# Substitutions in a minibinder against an Xre/MbcA/ParS-like antitoxin

The target was an antitoxin Xre/MbcA/ParS-like toxin-binding domain-containing protein.

Target sequence: MNLAYAYPASRFEPATLVDLNARAERERLSKSALQGFFNLASAWRLRDEDARELLGGLSSSAFYEWKKNPDRLLEVDRITRISYLIGIYKALHILYGDKLADEWVSLPNSNRVFAGRSPLAFMLGGGLLAMQTVRKLLEARRGGI

Starting binder sequence: MVSLKEVKENWGNHAFLRRYFKKIFKNRRKLSEKNGDDEIAKKLSESEKKLEKMSDEELKKFIKQFLKELGQ

Predicted structure:
């Protein structure tokens, strides 16, 4: 049995342990995860090709079909990616408010982690490990002055 | 709600920027209280009060650091 978080632990929102290898858990979570992902993609104004890559790779036709009908069973990897991305989305809104939070991911970023690339480009290139890095960076910022 | 463009356009509007950051710290504080992070909640409460008292020069420094956090 492989235990995994449906939503990675953070000081912004505590995680609940979920066994994503259990089909019943994936059936329970997949529709809302995919709905949440498409809302996030809209808020971040992602190009379709970038959204497909963030999901872990998906054909154009499948992506269009999933957008129209999100009631689907997702593989573990895709739910895990969505969980990290939603966590990043929520952290950004806590830190920066709505508009700036939605802009940040696409802005070229001079932080050493991004080295002039946008956080979006960094995550597109680095997958889950890059998403984890972005979340850790944002976690470090939750304090005040 | 505030975009990067609006932060830049309101650079000299310190009342606007104070309200924006006070709202952000308040929201972070409420989340910290909900999660039981009392030390962080206390620091954020102090930050809200500091923002009201900051001189224009101190506020400029704070906003510069904020933009650096954003990678801007």
């Amino acid at each position: 049995m492989n235990l995994a978080y449906a939503y990675p632990a953070s000081r912004f929102e505590p995680a609940t342990l979920v066994d994503l290898n259990a089909r019943a858990e994936r059936e329970r979570l997949s529709k809302s995860a995919l709905q949440g992902f498409f809302n996030l993609a809209s808020a971040w104004r992602l190009r379709d090709e970038d959204a497909r890559e963030l999901l872990g790779g998906l054909s154009s036709s499948a992506f269009y079909e999933w957008k129209k009908n999100p009631d689907r069973l997702l593989e573990v990897d895709r739910i895990t990616r969505i969980s990290y991305l939603i966590g990043i989305y929520k952290a950004l809104h806590i830190l920066y408010g709505d508009k700036l939070a939605d802009e940040w991911v696409s802005l070229p970023n001079s932080n050493r982690v991004f080295a002039g690339r946008s956080p979006l480009a960094f995550m597109l290139g680095g997958g889950l490990l890059a998403m984890q890095t972005v979340r850790k960076l944002l976690e470090a910022r939750r304090g005040g002055i | 709600m505030v975009s990067l463009k609006e932060v830049k356009e309101n650079w000299g509007n310190h009342a606007f920027l104070r309200r924006y950051f006070k709202k952000i710290f308040k929201n972070r504080r409420k989340l910290s209280e909900k999660n039981g992070d009392d030390e962080i909640a206390k620091k954020l409460s102090e930050s809200e009060k500091k923002l009201e008292k900051m001189s224009d020069e101190e506020l400029k420094k704070f906003i510069k650091q904020f933009l650096k956090e954003l990678g801007q």

All structures and outcomes here were predicted by computation, and none was measured in an assay.

## Trial 1: Phe66 to Gln

Changing Phe66 to Gln in the binder's fourth helix was disfavored by the calculation relative to the starting design, which served as the initial baseline. The ring had rested against target Tyr96 and Leu100, whereas the variant could not be placed reliably. A polar amide was probably a poor partner for these hydrophobic side chains.

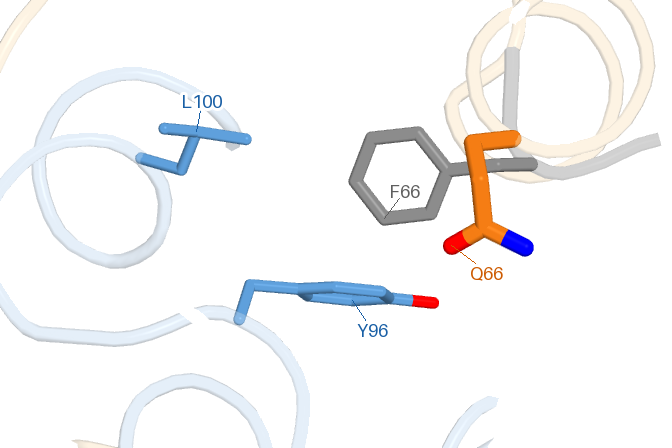
Phe66 to Gln beside target Tyr96 and Leu100, with the old side chain gray, the new one orange and target residues blue. Each close-up shows one of several predicted models, with close polar atoms joined by dashes; a bond that most other predictions lack is treated as absent in the text.

## Trial 2: Ser3 to His

Ser3 to His, in the binder's N-terminal loop, was disfavored. Serine had lain against target Lys99, but histidine left the binder's position uncertain. The imidazole ring may have needed more room than this site offered.

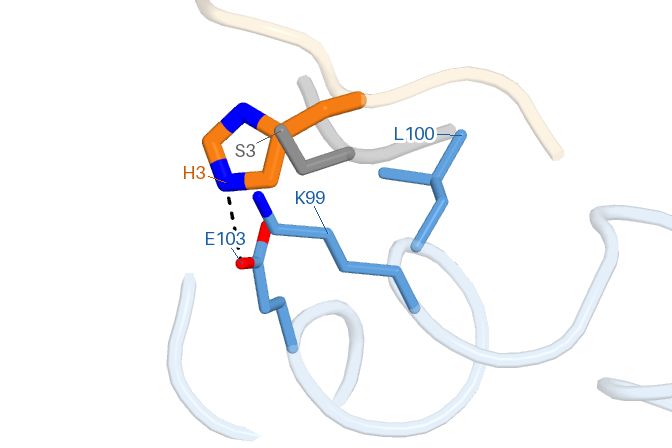
Ser3 to His near target Lys99, Leu100 and Glu103.

## Trial 3: Arg28 to Ile

Replacing Arg28 with Ile in the binder's second helix was strongly disfavored. Arginine had contacted target Ile94 and Leu95 while hydrogen bonding to the backbones of Leu95 and Gly143, linking a target helix and loop. No dependable complex emerged for isoleucine, whose short, nonpolar side chain could not have supplied those bonds.

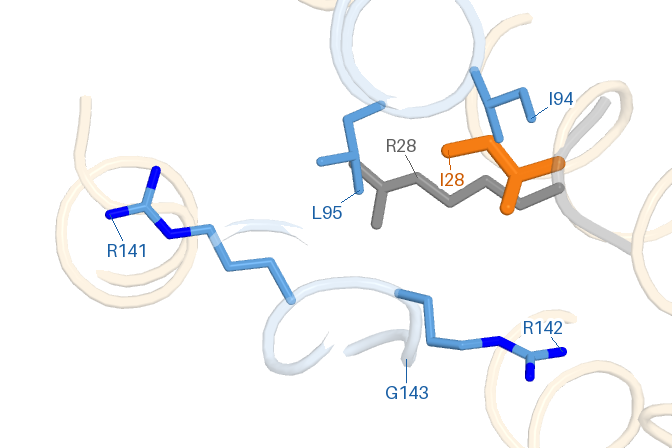
Arg28 to Ile, overlaid on the baseline pose, with target Ile94, Leu95 and Gly143.

## Trial 4: Leu70 to Phe

Leu70 to Phe, in the binder's fourth helix, was strongly favored by the calculation and became the baseline. Phenylalanine kept leucine's contacts with target Tyr96, Leu100 and Trp104 and also reached Leu107, while its backbone still hydrogen bonded to Trp104 and Asn109. The broader ring probably filled this hydrophobic patch more completely.

Elsewhere, binder Glu6 gained a salt bridge to target Lys99, and binder Phe25 met target Gly144. Target Leu100 gained contact with binder Tyr20 and lost it with binder Phe66.

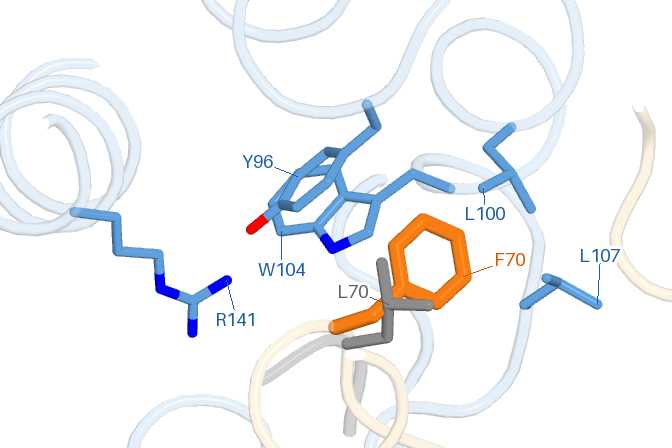
Leu70 to Phe among target Tyr96, Leu100, Trp104 and Leu107.

## Trial 5: Val2 to Asp

Val2 to Asp, in the binder's N-terminal loop, was disfavored against the new baseline. Valine had only grazed target Lys99 and Leu100. Aspartate brought a negative charge near target Glu103, and the repulsion may have outweighed new hydrogen bonds from binder Ser3 to target Lys99 and Glu103.

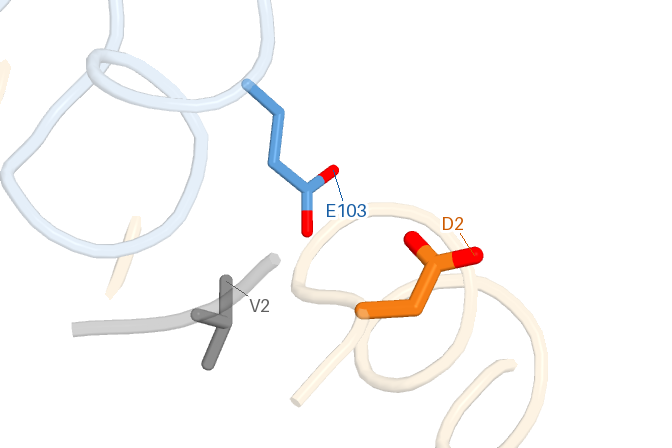
Val2 to Asp near target Glu103, with the old binder overlaid on the new pose.

## Trial 6: Asp37 to Leu

When binder Asp37 was changed to Leu, the calculation strongly disfavored the result. From the loop between the second and third helices, aspartate had formed a salt bridge with target Arg142. The variant lacked a trustworthy placement, plausibly because leucine offered no charge to pair with the arginine.

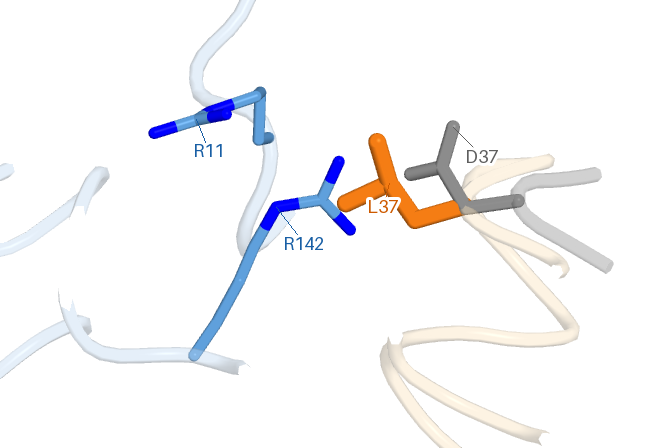
Asp37 to Leu, superimposed on the baseline pose, with target Arg11 and Arg142.

## Trial 7: Ser3 to Arg

The binder substitution Ser3 to Arg was strongly disfavored. It put a long, positive side chain where serine had touched target Lys99, and no reliable arrangement was predicted. Both bulk and charge repulsion could have contributed.

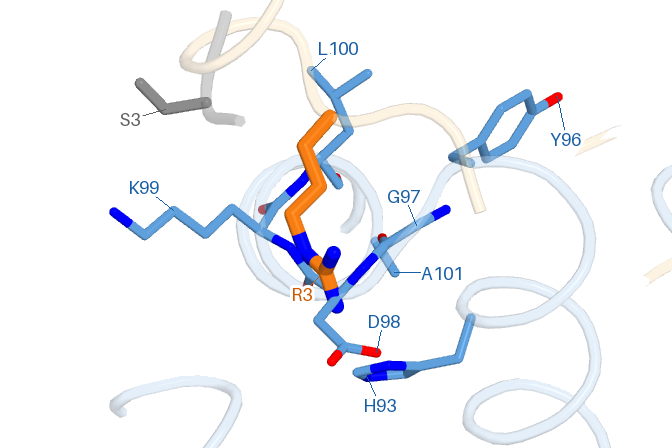
Ser3 to Arg, overlaid on the baseline pose, with target His93 and Tyr96 through Ala101.

## Trial 8: Leu44 to Phe

In the binder's third helix, Leu44 to Phe was strongly disfavored. The ring kept leucine's contact with target Gly143 and added Gly144. However, the losses elsewhere included binder Arg28's hydrogen bond to the target Leu95 backbone and binder Glu6's salt bridge to target Lys99. These may have cost more than the added packing returned.

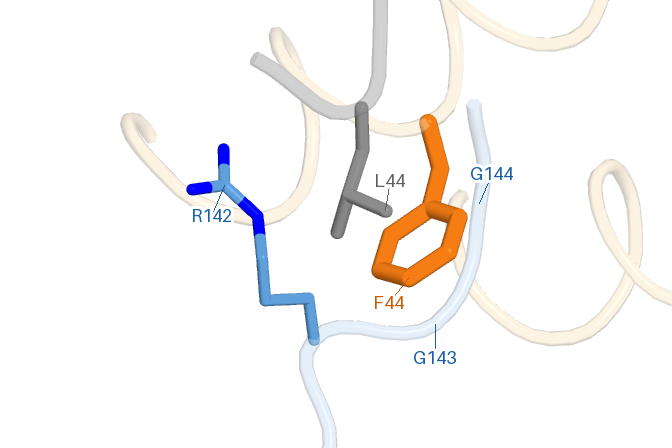
Leu44 to Phe beside target Arg142, Gly143 and Gly144.

## Trial 9: Phe66 to Met

Changing binder Phe66 to Met was strongly disfavored by the calculation. The baseline ring lay against target Tyr96, while the variant's placement was unresolved. Taken with the glutamine result, this suggested that the site needed the ring's size or flat shape as well as hydrophobicity.

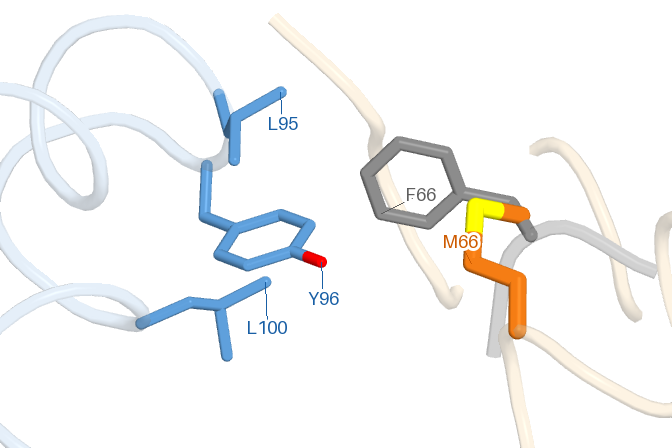
Phe66 to Met with target Leu95, Tyr96 and Leu100.

## Trial 10: Phe62 to Ile

Phe62 to Ile, in the binder's fourth helix, proved strongly disfavored. Both side chains touched target Ile145, but binder Phe70 lost its backbone hydrogen bonds to target Trp104 and Asn109, and the backbone of binder Glu69 bonded to Trp104 instead. The smaller, branched residue may have altered how this helix sat on the target.

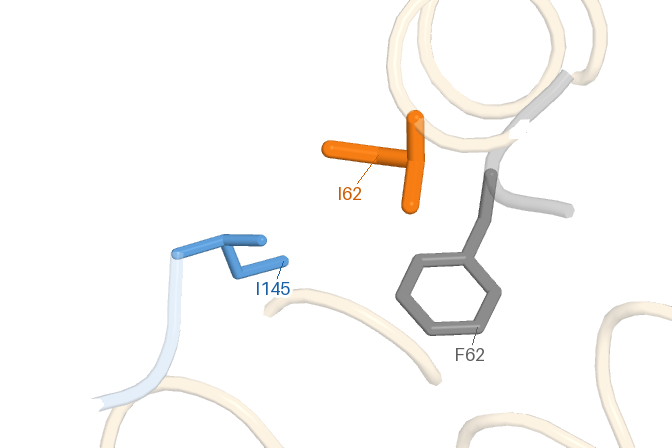
Phe62 to Ile next to target Ile145.

## Trial 11: Ser47 to Ile

Ser47 to Ile, in the binder's third helix, gave a strongly disfavored variant. Serine had touched target Ile145 and hydrogen bonded to its backbone. Isoleucine removed the hydroxyl and added bulk, either of which might explain why no well-defined complex was predicted.

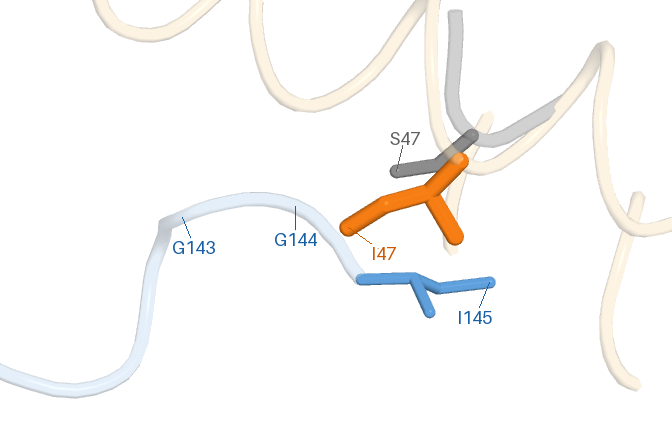
Ser47 to Ile, superimposed on the baseline pose, with target Gly143, Gly144 and Ile145.

## Trial 12: Leu51 to Val

Shortening Leu51 to Val in the same binder helix was strongly disfavored. Both residues made only glancing contact with target Ile145. Although binder Glu6 lost its salt bridge to target Lys99, the local contacts did not explain so large an effect.

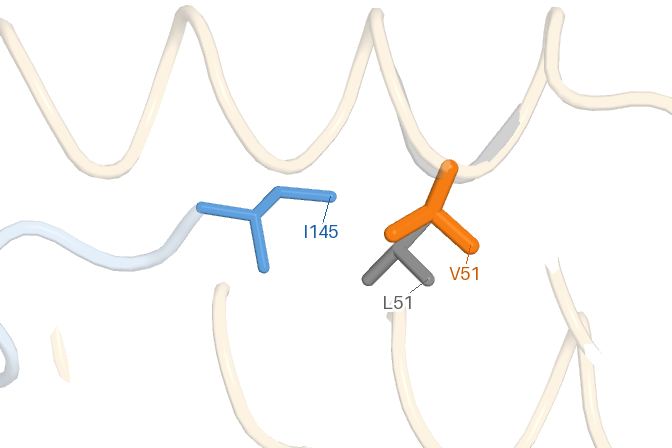
Leu51 to Val near target Ile145, with the old binder overlaid on the new pose.

## Trial 13: Leu31 to Met

Leu31 to Met, in the binder's second helix, was favored by the calculation and joined Phe70 in the baseline. Like leucine, methionine nestled against target Phe12 and Ile94, while binder Met1 lost contact with target Gly97. The flexible, unbranched side chain may have fitted more comfortably, but no new contact accounted for the gain.

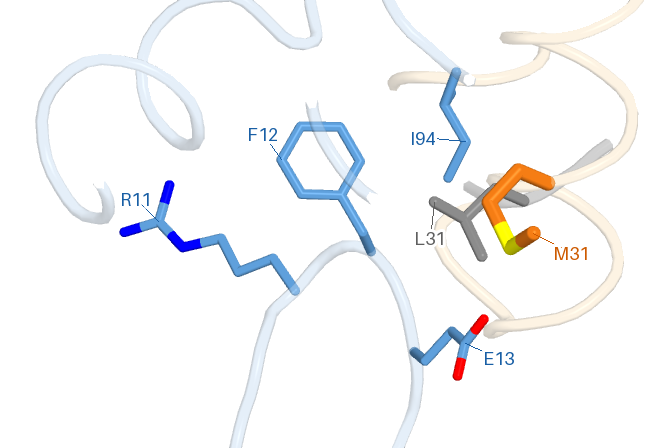
Leu31 to Met among target Arg11, Phe12, Glu13 and Ile94.

## Trial 14: Leu4 to Lys

In the binder's first helix, Leu4 to Lys was strongly disfavored. Leucine had leaned on target Leu100, with its backbone hydrogen bonded to target Glu103. The variant could not be positioned with confidence, perhaps because a charged amine suited that hydrophobic contact poorly.

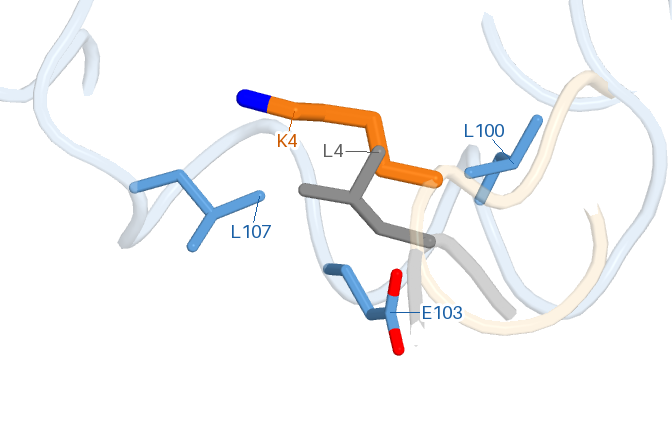
Leu4 to Lys, overlaid on the baseline pose, with target Leu100, Glu103 and Leu107.

## Trial 15: Ser3 to Gln

Changing binder Ser3 to Gln was strongly disfavored. Serine had still bordered target Lys99, and the variant yielded no reliable complex. Histidine, arginine and glutamine differ chemically but are all larger than serine, so limited room was a plausible shared explanation.

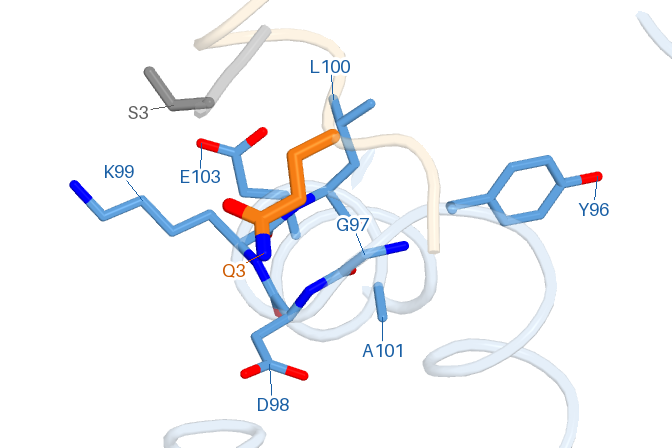
Ser3 to Gln, superimposed on the baseline pose, with target Tyr96 through Ala101 and Glu103.

## Trial 16: Leu44 to Tyr

The binder substitution Leu44 to Tyr was favored and was carried forward with Met31 and Phe70. Leucine had only brushed target Arg142 through Gly144, whereas tyrosine lay against Gly143 and hydrogen bonded to its backbone. Binder Ile40 and Lys43 also reached that glycine, and binder Arg28 gained a bond to the target Gly144 backbone. Losses included hydrogen bonds from binder Tyr20 and Asn35 to the backbones of target Tyr96 and Arg11, respectively.

The contrast with phenylalanine pointed to the hydroxyl as the useful feature, although the two rings were tried on different baselines.

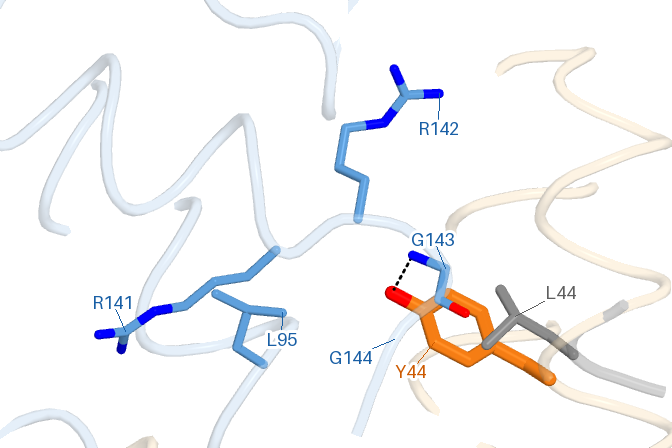
Leu44 to Tyr beside target Leu95 and Arg141 through Gly144.

## Trial 17: Phe70 to Leu

Returning binder Phe70 to Leu was strongly disfavored by the calculation, so the baseline stood. Leucine retained the backbone hydrogen bonds and the contacts with target Tyr96 and Leu100, but lost the packing against Trp104 and Leu107. Binder Tyr20 also parted from target Leu100. The reversal supported the inference that this patch suited the larger ring.

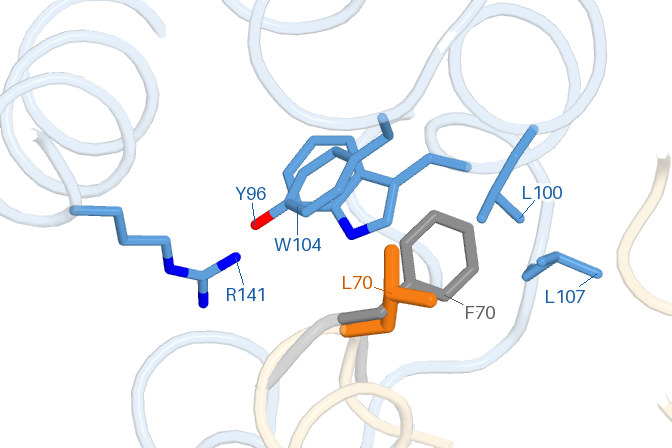
Phe70 to Leu among target Tyr96, Leu100, Trp104 and Leu107.

## The resulting design and the target's preferences

The best design combined Leu70 to Phe, Leu31 to Met and Leu44 to Tyr. The calculation strongly favored it over the start, and its interface was predicted with confidence.

Final binder sequence: MVSLKEVKENWGNHAFLRRYFKKIFKNRRKMSEKNGDDEIAKKYSESEKKLEKMSDEELKKFIKQFLKEFGQ

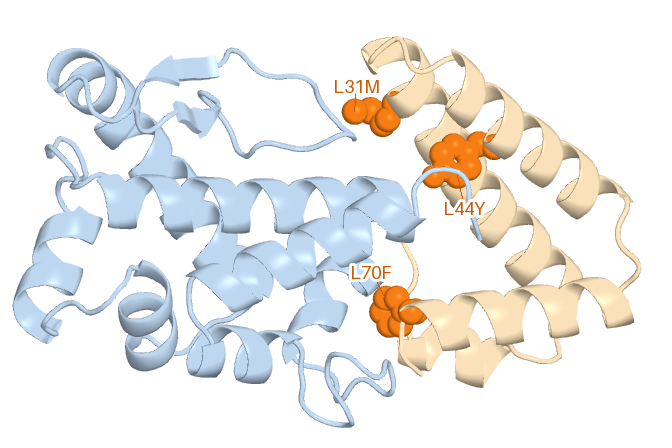
The final complex, with the target pale blue, the binder pale orange and side chains that differ from the start as orange spheres.

The predictions favored a binder that covered the target's hydrophobic surfaces with aromatic rings: Phe70 against Tyr96, Leu100, Trp104 and Leu107, Phe66 against Tyr96, and Phe62 against Ile145. They also preferred binder Leu4 beside target Leu100 and binder Met31 beside target Ile94.

Along the target's C-terminal loop, where glycines leave the backbone accessible, they favored polar partners. Binder Arg28 and Tyr44 supplied hydrogen bonds, and binder Asp37 paired with target Arg142. Binder Ser47 was preferred to isoleucine, although its hydrogen bond was absent from the final model.

The binder changes to avoid, according to the predictions, were enlarging Ser3, introducing an acid at position 2 or lysine at position 4, shortening Leu51, placing a ring without a hydroxyl at position 44, and trading the interface phenylalanines or polar partners for aliphatic side chains.